# Mutating an antibody against chorismate mutase

The target is a bacterial chorismate mutase: MAVNCESLEHVREQIDGLDRQIISLLAERGVYVSQAARFKKDSNAVRAPQRVEQVINKVRGLADELGANPEVAEAVYRAMIAGFIQQELAEHSALTR

The starting antibody Fv, numbered sequentially along each chain: VH: EVKLEESGAELVRPGASVTLSCAASGYDFTKSAIHWVKQPPVGGLEWIGTLSLRIGRAAYNQNFKGRATLTADKSSSTAYMELRSLTSEDSAVYYCTRLVYFESPPGSVYTFAYWGQGTSVTVSS VL: DIQMTQSPSSLSASLGGKVTITCQSSQDIRNNVGWYQHKPGKGPRLLIHYSSNLAPDIPSRFSGSGSGRDYSFSISNLEPEDTATYYCLQTYGKPKTFGAGTKLELK

All structures and binding outcomes described here were predicted computationally rather than measured.

## CDR-H3 and the light chain loops

The first mutant, heavy Y101->F, performed about the same as the starting design in silico. Both rings rested against target K58, suggesting that the tyrosine hydroxyl added little there. The starting design remained the current lead.

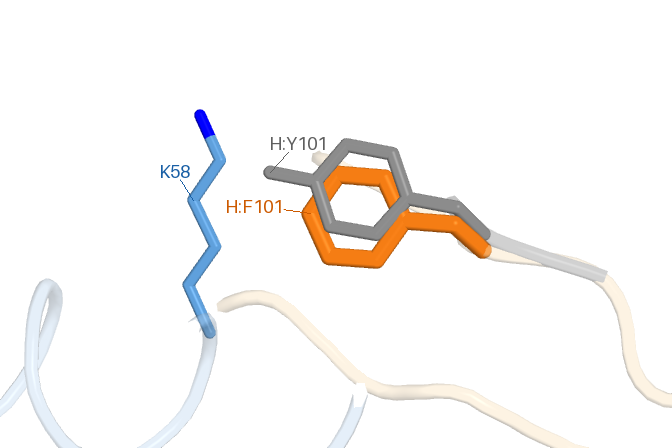
Heavy Y101->F beside target K58, with the old side chain in gray, the new one in orange and the target in blue. The close-ups each come from a single predicted structure, whose polar contacts are dashed; some don't hold up in repeat predictions, and the text doesn't count them.

With heavy Y110->F, light N32->V and light Y92->E, the modelled interaction got weaker. Heavy Y110 had lain across target G61, L62 and E65, hydrogen bonding to E65, while light N32 bonded to target N57 and light Y92 leaned on target R60. Losing polar groups and an aromatic surface may have hurt, but the mutant could not be placed reliably enough to tell.

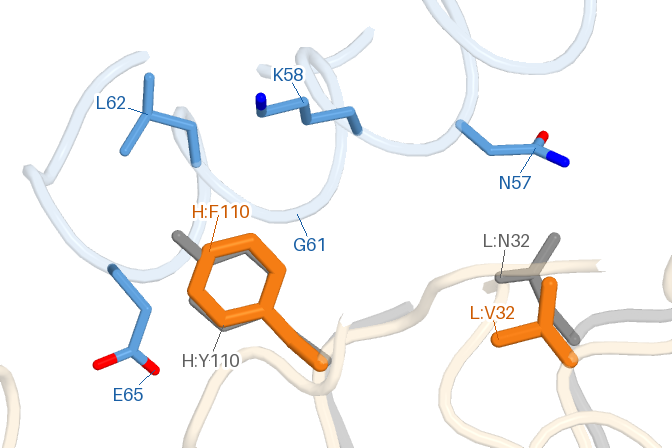
Heavy Y110->F and light N32->V with target N57, K58, G61, L62 and E65.

Combining heavy P106->N, light T91->H and light K96->H left the modelled interaction essentially unchanged, and none was kept. The backbone hydrogen bond from heavy 106 to target Q54 faded, as did the salt bridge from light 96 to target D64, and light H91 found no stable partner. The contacts do not explain why these losses were tolerated.

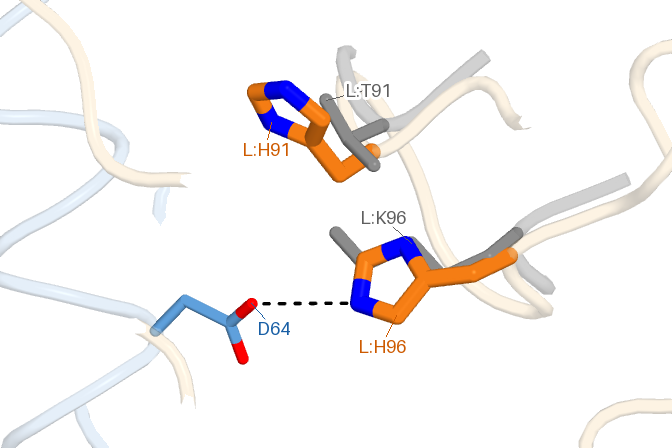
Light K96->H and T91->H near target D64.

## Around target E65 and R60

Heavy S32->R outperformed the starting design in silico and became the current lead. Like the serine, the arginine only grazed target E65, although heavy S108 gained a backbone hydrogen bond to target N57 elsewhere. A positive charge near a glutamate is plausibly helpful, but no salt bridge appeared at this stage.

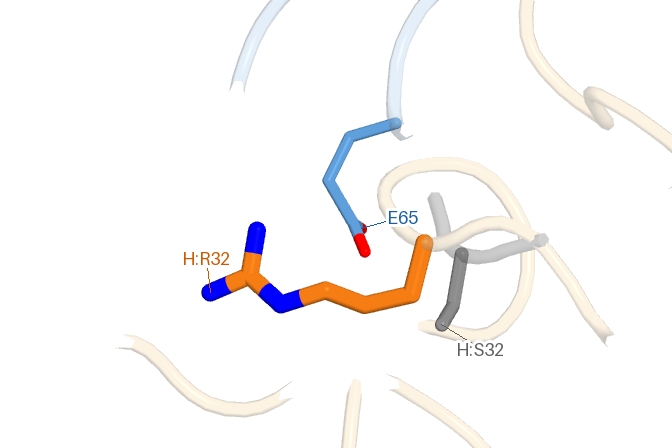
Heavy S32->R next to target E65.

The modelled interaction got stronger with heavy Y101->H, light Y92->L and light G93->R, and all three were carried forward. Heavy H101 still lay against target K58, and light L92 preserved the packing and backbone hydrogen bond with target R60. Where glycine had offered almost nothing, light R93 formed a salt bridge with target E71, despite sitting near the positive R60.

Heavy S52 also gained hydrogen bonds to the backbone of target E65 and G67, and heavy E103 paired with K58. These additions may explain the gain, though no single mutation can be credited.

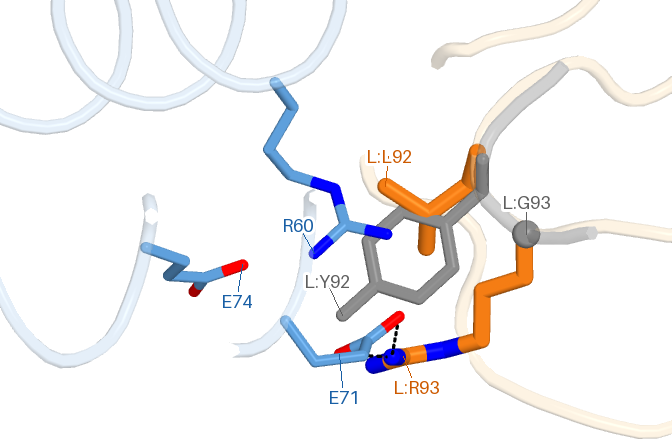
Light Y92->L and G93->R with target R60, E71 and E74.

A mutant carrying heavy R54->I, heavy I55->Y and light R30->Y underperformed the current lead by a wide margin in silico. Heavy R54 and I55 had covered target L66 and G67, and light R30 had formed a salt bridge with target E74. Tyrosine would relieve any repulsion from nearby target R60 and R78 but give up that bridge. With no trustworthy pose, the cause stayed uncertain.

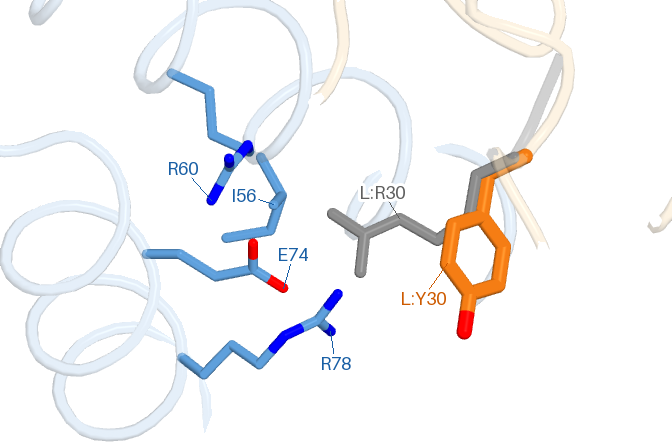
Light R30->Y, overlaid on the earlier design's pose, with target I56, R60, E74 and R78.

## The target helix from Q54 and the loop at G67

Heavy S108->N together with light N32->H outperformed the current lead in silico and replaced it. The serine had touched target Q54 and bonded through its backbone to target N57. Asparagine instead hydrogen bonded to the Q54 backbone, packed against Q54 and K58, and made a backbone-to-backbone bond with K58. Its short amide plausibly suited this stretch of helix.

Heavy G107 and V109 now engaged N57, and heavy Y110 gained packing on target L62. Light H32 gave up the hydrogen bond to N57, and heavy E103 lost its bridge to K58. The better-seated CDR-H3 seems to have outweighed those losses, though neither mutation was tried alone.

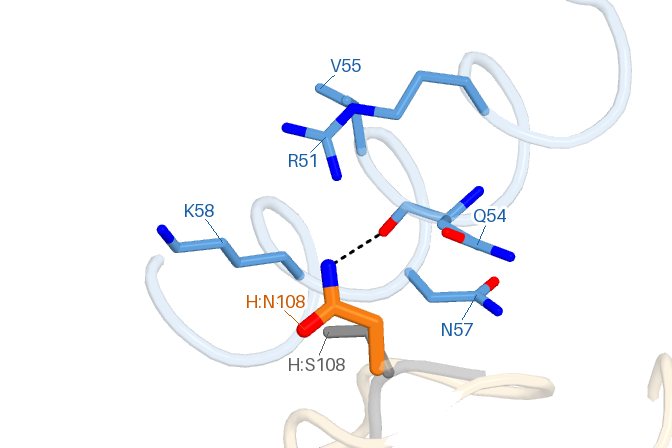
Heavy S108->N among target R51, Q54, V55, N57 and K58.

Introducing heavy S52->K and heavy P105->L made the modelled interaction weaker. The small serine had hydrogen bonded to the backbone of target E65, L66 and G67, whereas lysine reached to the backbone of D64 and lay against D64 and G67. Heavy R32, which by now had a salt bridge to E65, lost its hold there, as did heavy A33. New packing between heavy L105 and target Q54 apparently did not compensate.

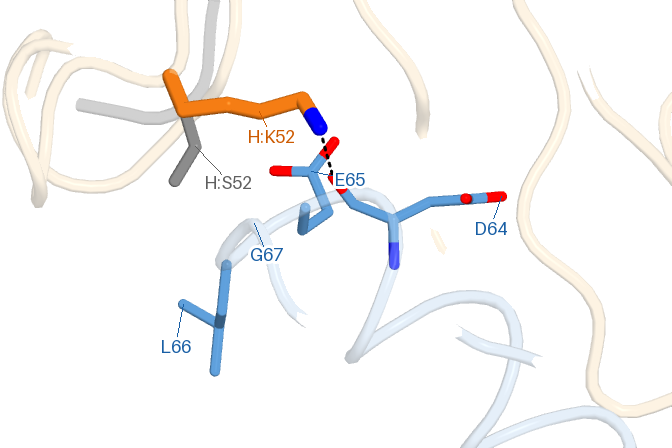
Heavy S52->K with target D64, E65, L66 and G67.

## Heavy position 108 and the light chain

Heavy N108->S, light L92->Y and light K94->S together underperformed badly in silico. Two of these restored starting residues: light Y92 met target R60 just as leucine had, while heavy S108 retained only packing against target K58. Light S94 could not replace the lysine's salt bridge to target D64, and heavy S52 lost its bonds to target E65 and G67. Polar contacts lost on both chains probably contributed.

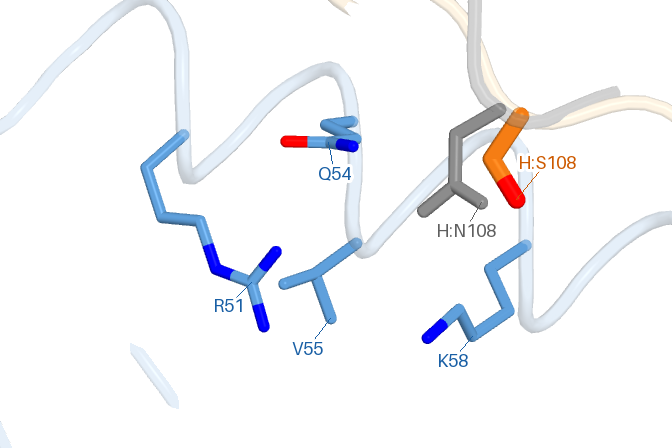
Heavy N108->S with target R51, Q54, V55 and K58.

The modelled interaction became much weaker with heavy R32->N, heavy N108->I and light T91->L. Neutral heavy N32 gave up the salt bridge to target E65. Heavy I108, lacking a polar side chain, touched target K58 but made none of the asparagine's hydrogen bonds. Light L91 stayed as remote from target D64 as threonine had been. Heavy S52 again lost bonds, and gains elsewhere, including light H32 bonding to target N57, seemingly fell short.

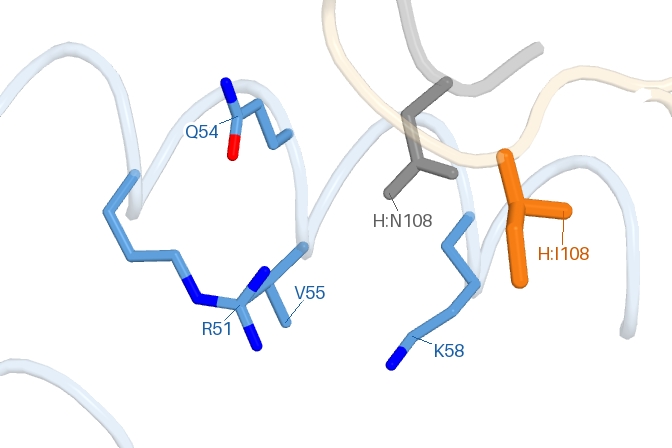
Heavy N108->I with target R51, Q54, V55 and K58.

The mutant with heavy N108->W, light R30->W and light K96->Y also underperformed severely in silico. Bulky aromatics replaced the amide at target Q54 and the charges paired with target E74 and D64. Crowding or lost charge pairing could be responsible, but the prediction settled on no dependable arrangement.

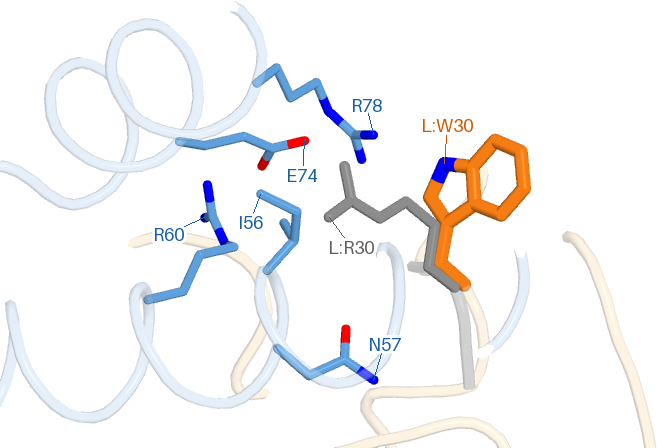
Light R30->W, overlaid on the earlier design's pose, with target I56, N57, R60, E74 and R78.

## Along CDR-H3

Pairing heavy P105->F with heavy V109->R greatly weakened the modelled interaction. Phenylalanine packed against target Q54, which proline had only brushed, but arginine abandoned the valine's contact with target N57. Heavy G107 and N108 lost their hydrogen bonds to N57 and Q54 respectively, suggesting that the loop had shifted.

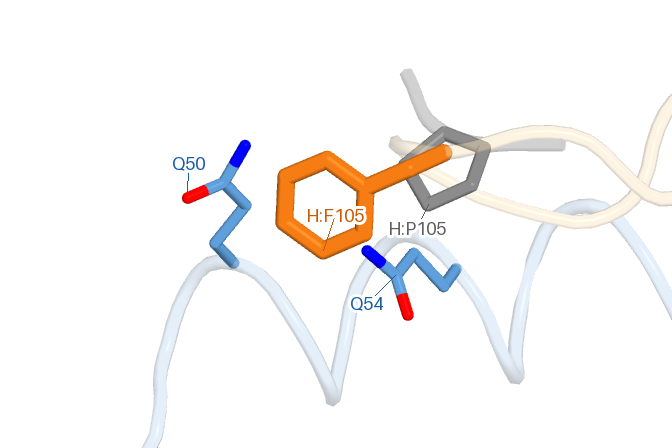
Heavy P105->F near target Q50 and Q54.

Heavy L99->D with heavy P106->A underperformed the current lead by a long way in silico. The leucine had rested on target E65, so aspartate would put one negative charge beside another. The proline had hardly met the target but may have shaped the loop. Both explanations are tentative because the mutant's position was unresolved.

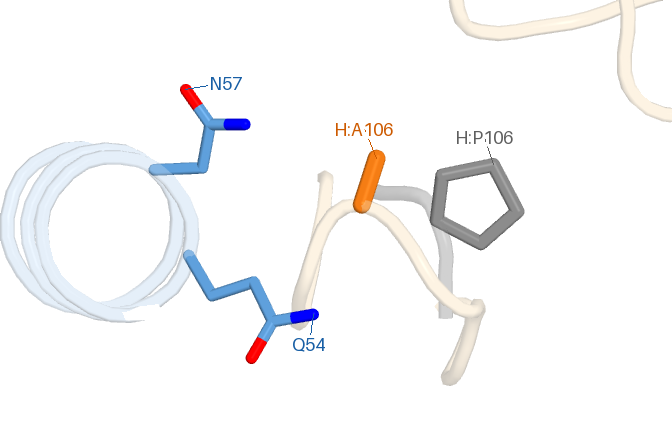
Heavy P106->A near target Q54 and N57.

For heavy G107->Y plus light K94->H, the modelled interaction was far weaker. The glycine's backbone hydrogen bond to target N57 disappeared, and tyrosine merely skimmed target Q50, Q54 and N57. Light H94 reduced a salt bridge with target D64 to a hydrogen bond. Heavy N108 also lost its bond to Q54 and heavy Y110 its contact with target L62, consistent with a displaced loop.

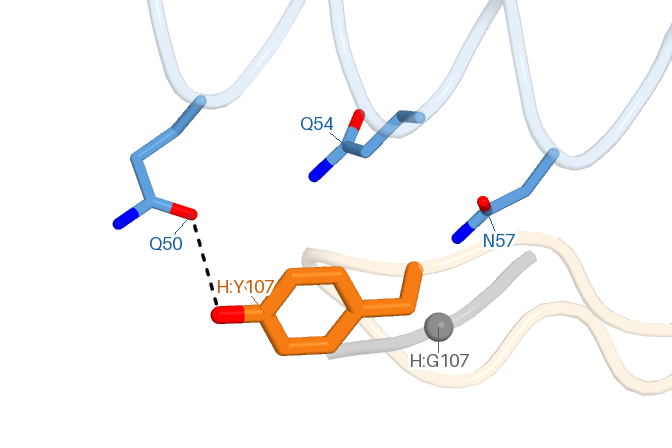
Heavy G107->Y with target Q50, Q54 and N57.

A mutant bearing heavy A33->L and heavy N108->Q underperformed markedly in silico. Leucine still touched target E65 but lacked the alanine's backbone hydrogen bond, and heavy S52 lost its bonds to the E65–G67 backbone. Glutamine kept only the packing against target K58. It carries the same amide as asparagine, so its extra length may have spoiled the fit at target Q54.

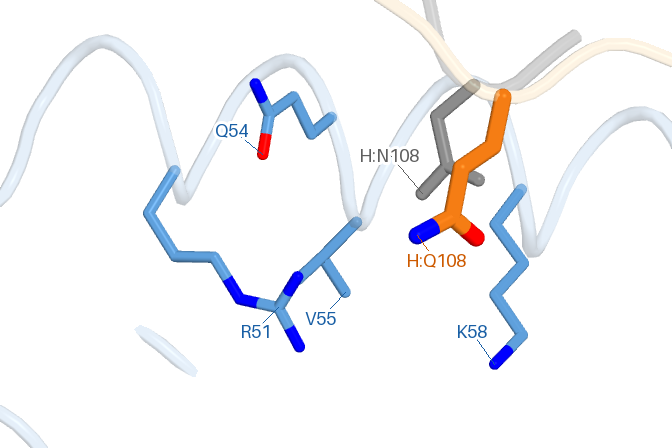
Heavy N108->Q with target R51, Q54, V55 and K58.

With heavy P106->H, N108->Q and Y110->N, the modelled interaction again got much weaker. Heavy H106 made no lasting contact, and heavy Q108 once more only packed against target K58. The tyrosine at heavy 110 had spanned target K58, G61, L62 and E65, but the smaller asparagine reached only G61, bonding to its backbone. Heavy R32 also let go of E65, so reduced coverage of the helix likely contributed.

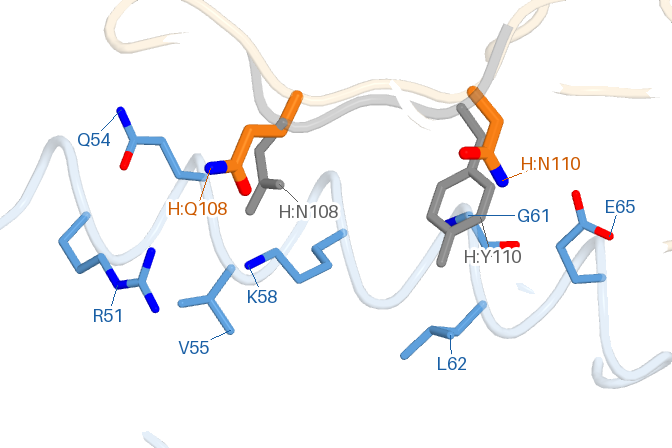
Heavy Y110->N and N108->Q along target Q54, K58, G61, L62 and E65.

Heavy G107->L and heavy V109->P underperformed in silico, leaving the current lead in place. Leucine kept the backbone hydrogen bond to target N57 and added packing against target Q50, E53 and Q54, while proline still touched N57. Between them, however, heavy N108 lost its hydrogen bonds to Q54 and K58. The changes may have distorted the backbone that positions it.

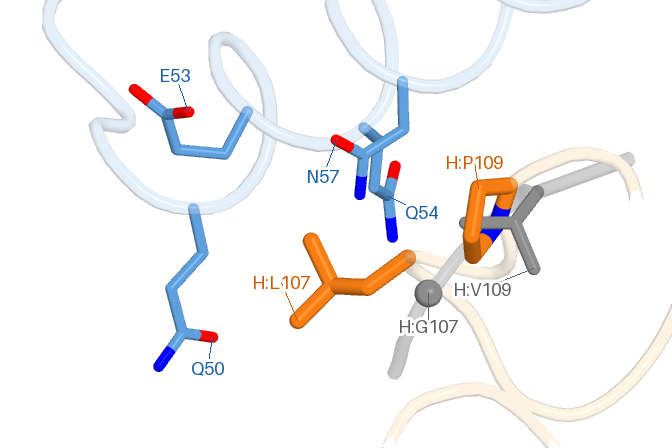
Heavy G107->L and V109->P with target Q50, E53, Q54 and N57.

## The whole interface

The best design carried heavy S32->R, Y101->H and S108->N with light N32->H, Y92->L and G93->R. It far outperformed the starting design in silico, with moderate confidence in the predicted interface.

Its sequence was: VH: EVKLEESGAELVRPGASVTLSCAASGYDFTKRAIHWVKQPPVGGLEWIGTLSLRIGRAAYNQNFKGRATLTADKSSSTAYMELRSLTSEDSAVYYCTRLVHFESPPGNVYTFAYWGQGTSVTVSS VL: DIQMTQSPSSLSASLGGKVTITCQSSQDIRNHVGWYQHKPGKGPRLLIHYSSNLAPDIPSRFSGSGSGRDYSFSISNLEPEDTATYYCLQTLRKPKTFGAGTKLELK

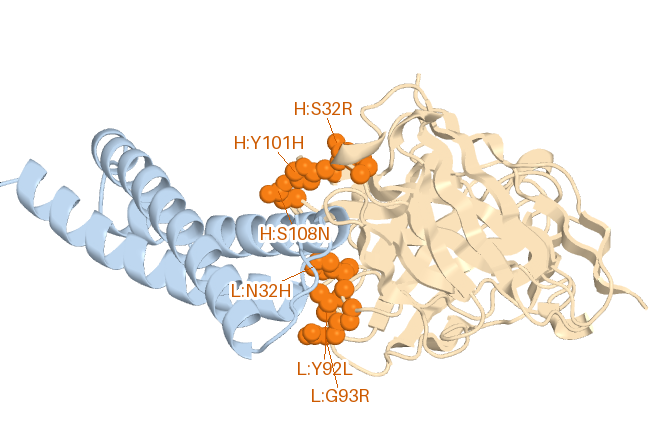
The final complex, with the target in pale blue, the antibody in pale orange and side chains that differ from the start as orange spheres.

Along target Q54 to L62, the predictions favor a closely fitted CDR-H3, with glycine at heavy 107, a short amide at 108, valine at 109 and a broad tyrosine ring at 110. Every mutant that replaced heavy N108 underperformed in silico, though each also carried other mutations. Heavy 101 accepted several rings against target K58, and light 92 reached target R60 with either leucine or tyrosine.

The predictions also favor positive side chains facing the target's acids: heavy R32 at E65, light R93 at E71, light R30 at E74, and light K94 and K96 at D64, although K96 was replaced in one mutant without a net cost. Around target E65 to G67, they favor small residues at heavy 33 and 52 that allow backbone hydrogen bonds, with heavy L99, R54 and I55 supplying packing.

Judging from mutants that mostly combined several changes, the things to avoid are bulk at heavy 33 and 52, a negative charge beside target E65, and extra packing at the tip of CDR-H3 that comes at the expense of its hydrogen bonds to the helix.